Student: The target is bis(5'-nucleosyl)-tetraphosphatase [asymmetrical] from Chloroflexota.

Target sequence: MKKILKKACGAVIFRRENNQILYLTVLYKSGLDYWGLVKGHVESGETEHETAKREIAEEVGLTNLTFYDGFRIEGKYNPTPNIKKLVVFFLAEAHTAKITLQLSEQVDYRWLPFEDMMKQLKYKQNRKFVRKADAFLKE

Starting minibinder sequence: MRRRRRRRRRRKRRELERFARESERRLLRLMREEIKNPEEQRRARKKYRKLRKRVREIIRRVGEKSFETLMEEIIDAFEEVYDILGLEDD

Structure prediction before any mutation:
């Protein structure tokens, strides 16, 4: 059977406050309530960056973002026999702490320093993505 | 004929069930292999139980929705769990 490729794009989002890097995490409400990263499905005709920018604006209200060239990380999985899923994350700097949630999908957010992000993100792959982003920013 | 319609509906249900079981088996394997922390495993198993319940509800709708619609709902449910758990596989 031919597999269908589905793609989602988002970003590890951070901001600077004084001498500290703070990362954004959101609490999704979609029946399974978990803290995660902002992403969403690619729509027809969008590039990966266009998708990430649109989803970030829709889900958390951030539009003034600086994307960091050279950071693109992916995850792949096969949720069912006929679907291959690719998730792509960029690294984006926000220039405000103000978040406006899309309440149909998210119910909470936090800005956390790296160590607290590692505690807040309960799943290995989300922690890996933020670890890679943090290493990239501290080079 | 009613017999043909009932037979077709039973065939569709079995196909959806097989598809779901294959998908569940893969997910459970990845959860076992990739999630070592006991607290994380408990939370993942809770999400898995909710997924199973949702999938059963979807399959119960055989005869109410098209096979394609039900298949997409099952796919979406699994995708959501993979996304939340952050699981990867080849």
């Amino acid at each position: 059977m031919k597999k269908i490729l589905k793609k989602a794009c988002g970003a590890v989002i951070f901001r600077r406050e004084n001498n500290q890097i703070l990362y954004l995490t959101v609490l999704y409400k979609s029946g399974l309530d978990y803290w995660g990263l902002v992403k969403g499905h690619v729509e027809s005709g969008e590039t990966e960056h266009e998708t990430a920018k649109r989803e970030i604006a829709e889900e958390v209200g951030l539009t003034n973002l600086t994307f960091y060239d050279g950071f693109r990380i992916e995850g792949k999985y096969n949720p069912t026999p006929n679907i291959k899923k690719l998730v792509v994350f960029f690294l984006a700097e926000a220039h405000t702490a103000k978040i406006t949630l899309q309440l149909s999908e998210q119910v909470d957010y936090r800005w956390l320093p790296f160590e607290d992000m590692m505690k807040q993100l309960k799943y290995k792959q989300n922690r890996k993505f933020v670890r890679k982003a943090d290493a990239f920013l501290k080079e | 004929m009613r017999r043909r319609r009932r037979r077709r509906r039973r065939r569709k249900r079995r196909e959806l069930e097989r598809f779901a079981r294959e998908s569940e088996r893969r997910l459970l394997r990845l959860m076992r292999e990739e999630i070592k922390n006991p607290e994380e495993q408990r939370r993942a198993r809770k999400k898995y139980r909710k997924l199973r319940k949702r999938v059963r509800e979807i399959i119960r709708r055989v005869g109410e929705k098209s096979f394609e619609t039900l298949m997409e709902e099952i796919i979406d449910a699994f995708e959501e769990v993979y996304d939340i758990l952050g699981l990867e596989d080849d």

Tutor: All structures and effects here come from comparing computed models, not from measurement.

Student: Is binding to the target diminished in the binder's Leu87Phe variant?

Tutor: Yes, predicted binding is greatly diminished, so the starting design remains our reference. Leu87, in the binder's tail loop, only grazes target Lys76, Tyr77 and Gln125. With phenylalanine the binder cannot be placed reliably. The ring may not fit, but such light contacts leave the cause unclear.

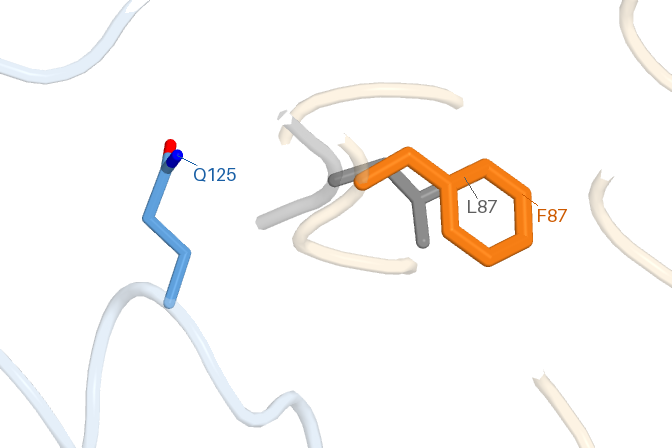
Leu87Phe near target Gln125, with the old side chain gray, the new one orange and target residues blue. Each close-up shows one of several predicted models, with close polar atoms joined by dashes; some don't hold up in repeat predictions, and the text doesn't count them.

Student: Do Arg43Glu and Ile75Glu make the association less stable?

Tutor: Yes, the modelled association becomes less stable, and the reference stays. In helix 2, Arg43 rests against target Lys122, whereas Glu43 finds no lasting partner. In helix 3, Glu75 keeps isoleucine's contacts with target Thr80 and Ile83 and adds a hydrogen bond to Asn82. Partly burying a charge may cost more than that bond returns, though either mutation could be responsible.

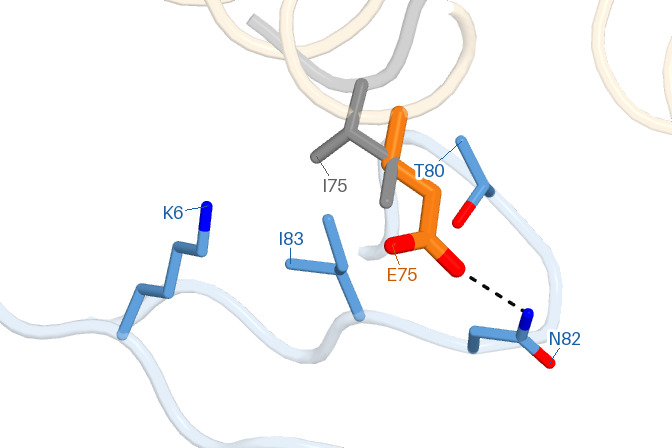
Ile75Glu with target Lys6, Thr80, Asn82 and Ile83.

Student: Does Phe78Tyr with Leu85Phe hurt binding?

Tutor: Yes, it is predicted to hurt badly, and neither is kept. In helix 3, Phe78 lies against target Pro79 and Thr80, and Leu85 against target Tyr123. Both side chains grow, which might crowd these sites, but the candidate has no dependable bound arrangement to inspect.

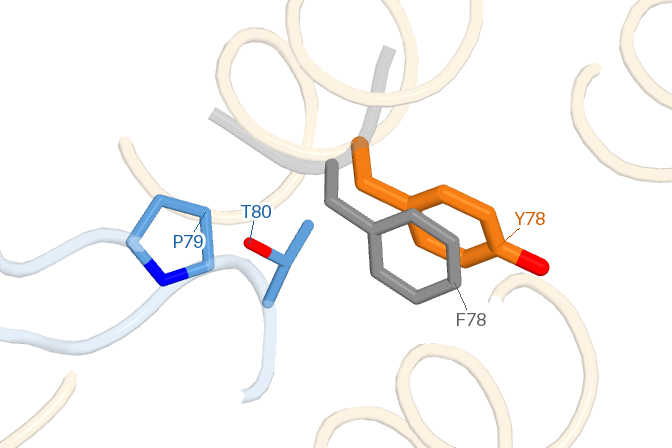
Phe78Tyr beside target Pro79 and Thr80.

Student: Can you tell me how binding shifts, if at all, with Phe78Val?

Tutor: It shifts sharply downward in the prediction, so Phe78 stays. The binder's placement becomes uncertain. Aromatic rings stack well on proline, and a short, branched valine probably cannot cover target Pro79 and Thr80 in the same way.

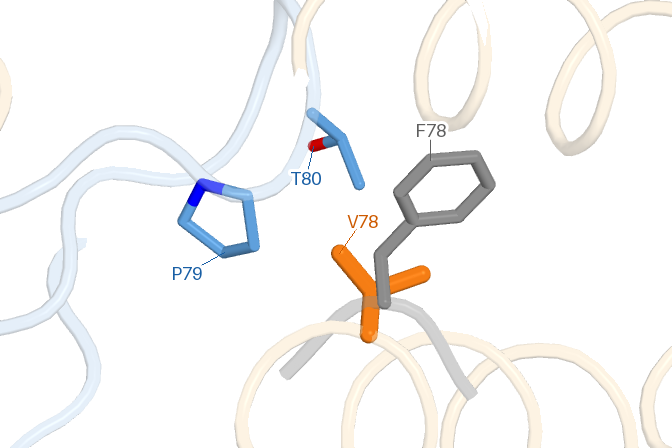
Phe78Val beside target Pro79 and Thr80.

Student: How would binding shift if the binder took on Phe19Tyr and Glu88Trp?

Tutor: It is predicted to strengthen, and this candidate becomes the reference. In helix 1, Tyr19 keeps the ring's packing against target Thr80, Pro81 and Asn82, reaches Met1, and adds hydrogen bonds to Thr80 and Asn82.

In the tail, Trp88 still touches target Gly75 and Gln125, adds Tyr77 and Phe129, and makes a backbone hydrogen bond with Gln125. Glu88's salt bridge to target Lys128 goes, but binder Asp90 takes it over. The new aromatic packing and hydrogen bonds seem to outweigh a few losses, including binder Asp83's bridge to target Lys85, though neither mutation can be credited alone.

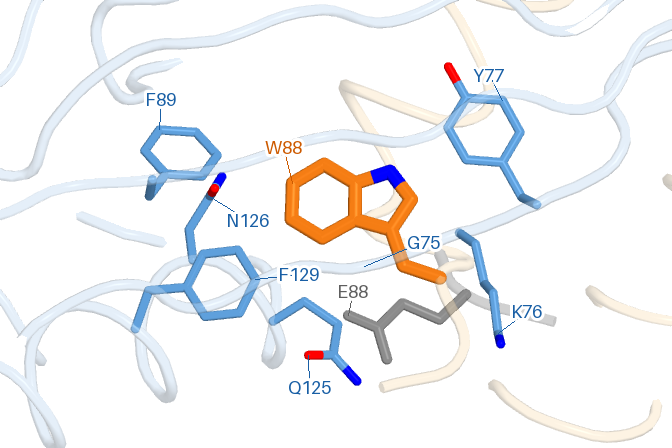
Glu88Trp with target residues including Gly75, Tyr77, Gln125 and Phe129.

Student: Is binding increased, decreased or unchanged by Tyr82Trp?

Tutor: About unchanged, as computed, so the reference keeps Tyr82. This helix 3 tyrosine sits against target Tyr77 and Pro79 and hydrogen-bonds to the backbone of Asn78. Tryptophan loses that bond but touches all three, and binder Asp83 regains its bridge to target Lys85. The changes may simply cancel.

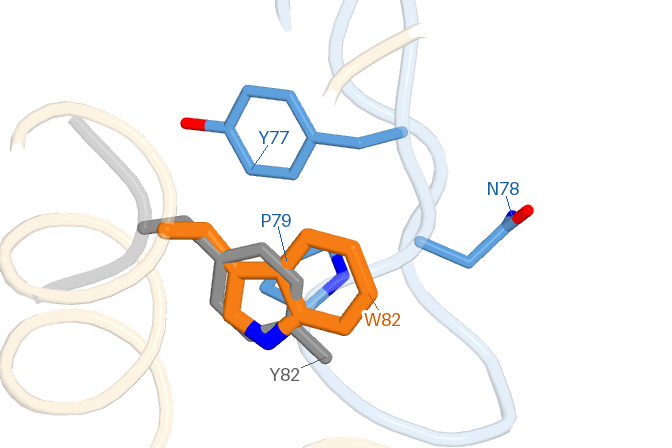
Tyr82Trp with target Tyr77, Asn78 and Pro79.

Student: Is binding diminished with Phe78Leu and Leu85Glu?

Tutor: Yes, severely in the prediction, and both are dropped. No trustworthy complex emerges. Leucine removes the ring that covers target Pro79 and Thr80, while glutamate puts a charge where Leu85 meets target Tyr123. Either could undermine the nonpolar packing.

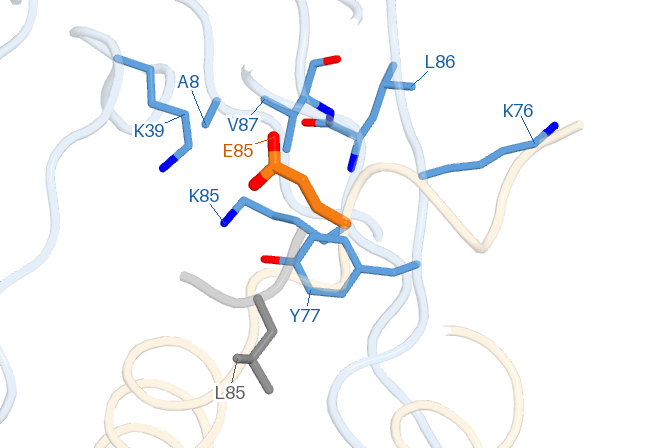
Leu85Glu, with the variant laid onto the earlier design's pose, near target residues including Lys39, Tyr77 and Lys85.

Student: Do Asp83Gln and Trp88Val make the association less stable?

Tutor: Yes, much less stable in the model, so the reference holds. Asp83 in helix 3 forms a salt bridge with target Lys39 and a hydrogen bond with Tyr77, whereas neutral Gln83 only brushes target Tyr34 and Lys39. Val88 still meets target Tyr77 and Gln125 but loses Gly75, Phe129 and the backbone bond. Binder Asp76 and Glu79 also lose their bridges to target Lys6. Lost charge and lost bulk may both contribute.

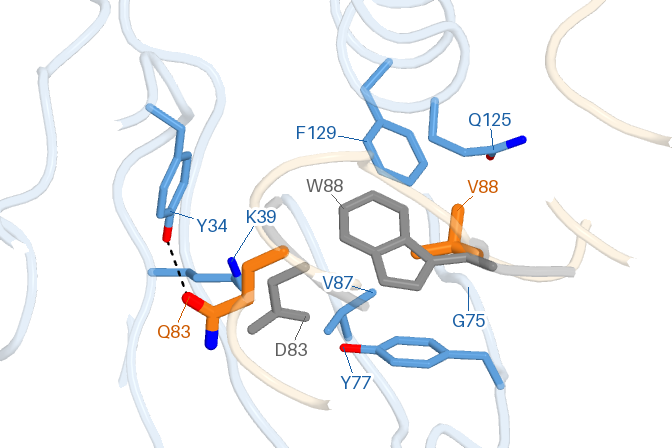
Trp88Val and Asp83Gln with target residues including Lys39, Tyr77, Gln125 and Phe129.

Student: Does Ser23Arg with Asp90Glu hurt binding?

Tutor: Yes, expected binding suffers greatly, and neither is adopted. Ser23 in helix 1 sits against target Thr80, and Asp90 at the tail's tip pairs with target Lys128. Arginine may be too large for the serine's place, but without a credible docked structure the two effects cannot be separated.

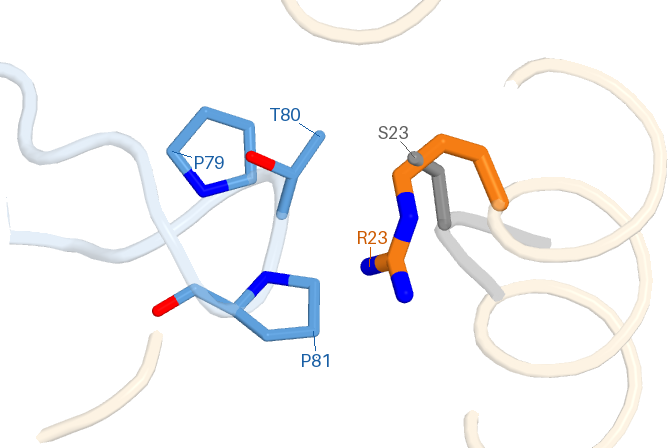
Ser23Arg near target Pro79, Thr80 and Pro81.

Student: How does binding shift, if at all, with Tyr19Phe and Tyr82His?

Tutor: It shifts far downward in the model, so both tyrosines stay. The new rings keep the same packing partners, but Phe19 loses the hydrogen bonds to target Thr80 and Asn82, and His82 loses the one to target Asn78. Binder Asp90 also loses its bridge to target Lys128, although binder Asp83 regains target Lys85. Since Trp82 does without the Asn78 bond at little cost, the smaller ring at 82 or the missing hydroxyl at 19 is a likelier cause.

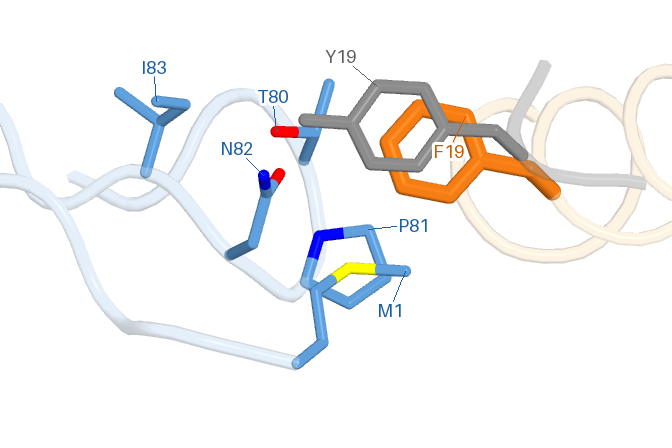
Tyr19Phe with target Met1, Thr80, Pro81, Asn82 and Ile83.

Student: How would binding shift with Phe78Asn?

Tutor: It would be expected to weaken greatly, and the reference stands. The model no longer settles on a binding position. Small, polar asparagine is presumably a poor substitute for a broad ring over target Pro79 and Thr80.

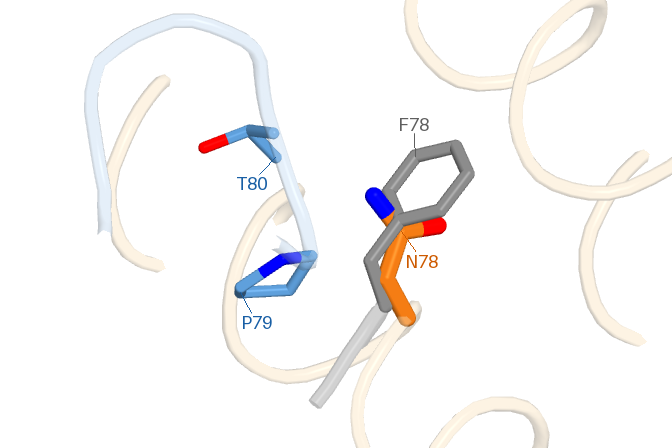
Phe78Asn, with the variant laid onto the earlier design's pose, beside target Pro79 and Thr80.

Student: Would you class binding with Asp76Ser as increased, decreased or unchanged?

Tutor: Increased, by prediction, making this the new reference. Asp76 in helix 3 forms a salt bridge with target Lys6, while Ser76 has no persistent target contact, so the contacts do not explain the gain. Binder Glu72 and Glu79 both pair with that lysine, and a third acid nearby may be surplus.

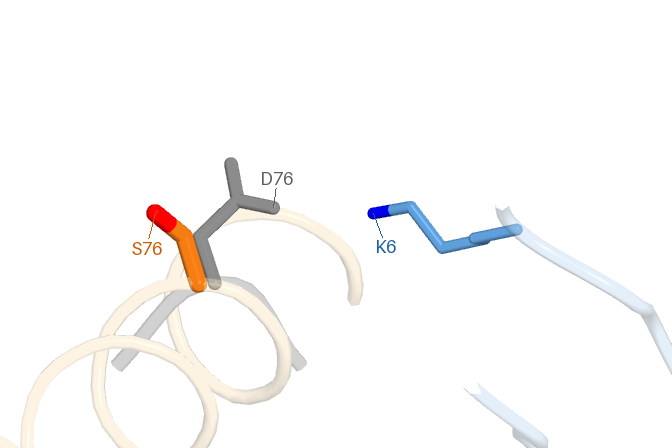
Asp76Ser near target Lys6.

Student: Is binding diminished by Ile75Glu alone?

Tutor: Yes, computed binding is diminished, so Ile75 stays. Glutamate retains the contact with target Ile83 and adds Thr80, but binder Tyr19 loses target Met1, and binder Glu72 loses its bridge to target Lys6. A carboxylate probably suits the nonpolar Ile83 surface poorly.

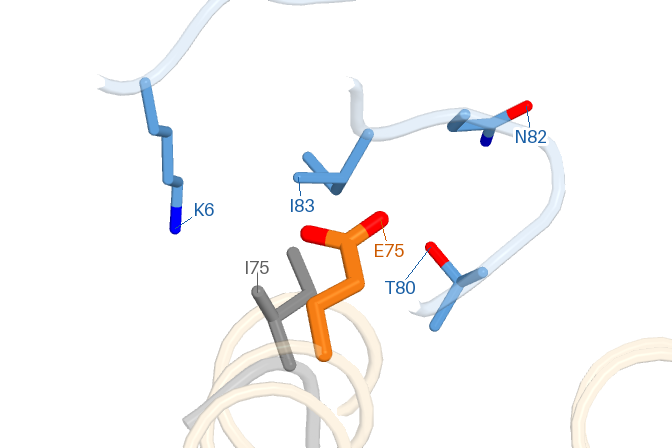
Ile75Glu with target Lys6, Thr80, Asn82 and Ile83.

Student: On this reference, do Phe78Tyr and Leu85Phe make the association less stable?

Tutor: Yes, the predicted association is less stable, and the pair is set aside. This time the complex can be modelled: Tyr78 still covers target Pro79 and Thr80, and Phe85 still meets target Tyr123. Those partners are unchanged, so they do not account for the loss; the added hydroxyl or bulk may fit less well.

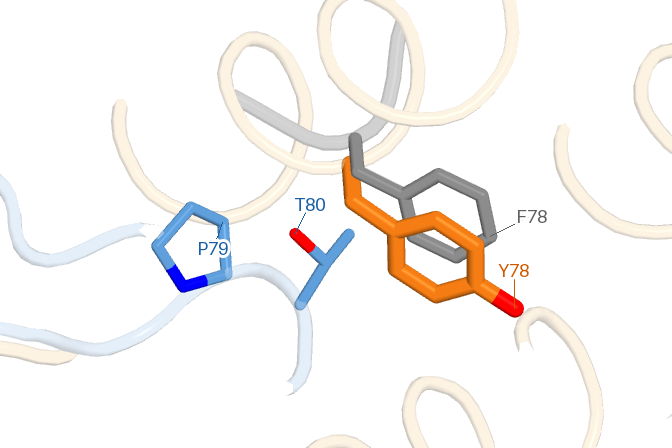
Phe78Tyr beside target Pro79 and Thr80.

Student: Does Ile75Val hurt binding?

Tutor: No, modelled binding is essentially unchanged, and the reference keeps isoleucine. Valine touches target Thr80 as well as Ile83. Binder Met71 gains target Met1, while binder Glu72 loses its bridge to target Lys6. That bridge also goes with Glu75, which suggests that glutamate's penalty comes from its own polarity.

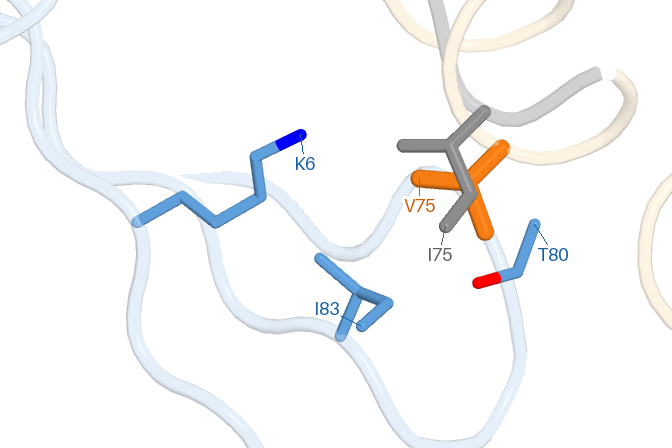
Ile75Val with target Lys6, Thr80 and Ile83.

Student: Can you tell me how binding shifts, if at all, with Ile75Glu and Leu85Phe?

Tutor: It shifts steeply downward in the prediction, and neither is kept. Glu75 touches target Thr80 and Ile83, Phe85 stays on target Tyr123, and the same Met1 and Lys6 contacts vanish as with Ile75Glu alone. Binder Arg26 also comes close to target Lys3, a like charge. The drop exceeds that of Ile75Glu alone, suggesting that Phe85 adds a cost here.

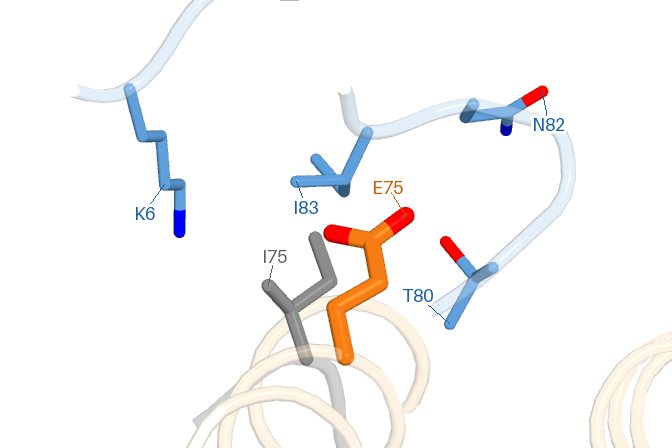
Ile75Glu near target Lys6, Thr80, Asn82 and Ile83.

Student: How would binding shift if the binder took on Glu40Gln and Lys47Tyr?

Tutor: It is expected to strengthen, and both helix 2 mutations enter the reference. Glu40 only skims target Lys122 and Arg127. Gln40, whose amide can donate a hydrogen bond, bonds to the backbone of target Lys122 and meets Tyr123 through packing and a backbone hydrogen bond.

Tyr47 keeps lysine's packing and backbone bond with target Leu32 and adds a bond to the backbone of Asp33. Binder Ile35, Lys46 and Lys50 gain contacts with target Tyr123, Leu32 and Gly31, respectively. This region seems to sit more snugly against two target loops, though each mutation's share is unknown.

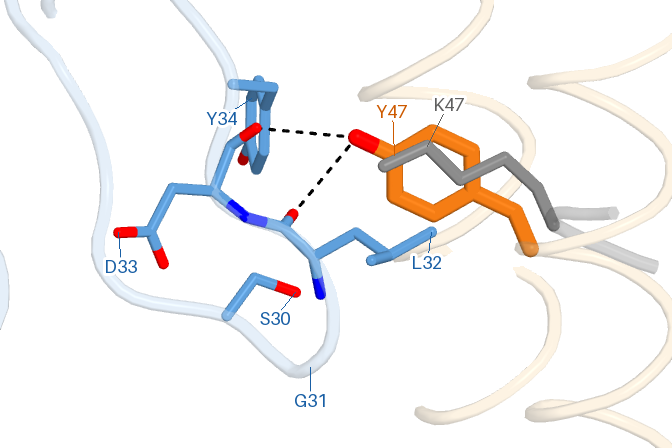
Lys47Tyr with target Ser30, Gly31, Leu32, Asp33 and Tyr34.

Student: Which design is best overall?

Tutor: This last candidate, carrying Phe19Tyr, Glu40Gln, Lys47Tyr, Asp76Ser and Glu88Trp. It is predicted to bind far better than the start, with a confidently modelled interface.

Final sequence: MRRRRRRRRRRKRRELERYARESERRLLRLMREEIKNPEQQRRARKYYRKLRKRVREIIRRVGEKSFETLMEEIISAFEEVYDILGLWDD

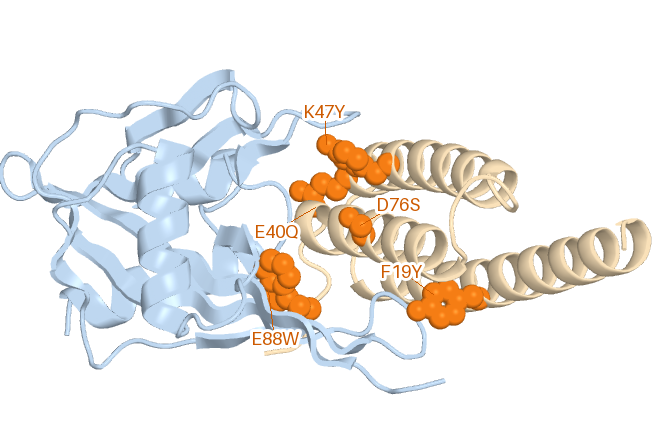
The final complex, with the target pale blue, the binder pale orange and side chains that differ from the start as orange spheres.

Student: What does this target want from a binder?

Tutor: The predictions favor aromatic rings around the target's Tyr77 to Asn82 stretch: phenylalanine at binder position 78, tyrosine or tryptophan at 82, and tyrosine at 19. Position 75 suits nonpolar isoleucine or valine against target Ile83. They also favor binder Trp88 against target Tyr77 and Phe129, and binder Gln40 and Tyr47 bonding to target loop backbones, although these, like Tyr19, are judged only in pairs. Binder acids such as Glu79, Asp83 and Asp90 meet target lysines, but not every salt bridge helps, since serine beats aspartate at 76.

On the binder, the predictions argue against smaller side chains at 78, glutamate at 75, and phenylalanine at 85 or 87. From paired mutations only, they also caution against arginine at 23, tyrosine at 78, histidine at 82, glutamine at 83 and valine at 88.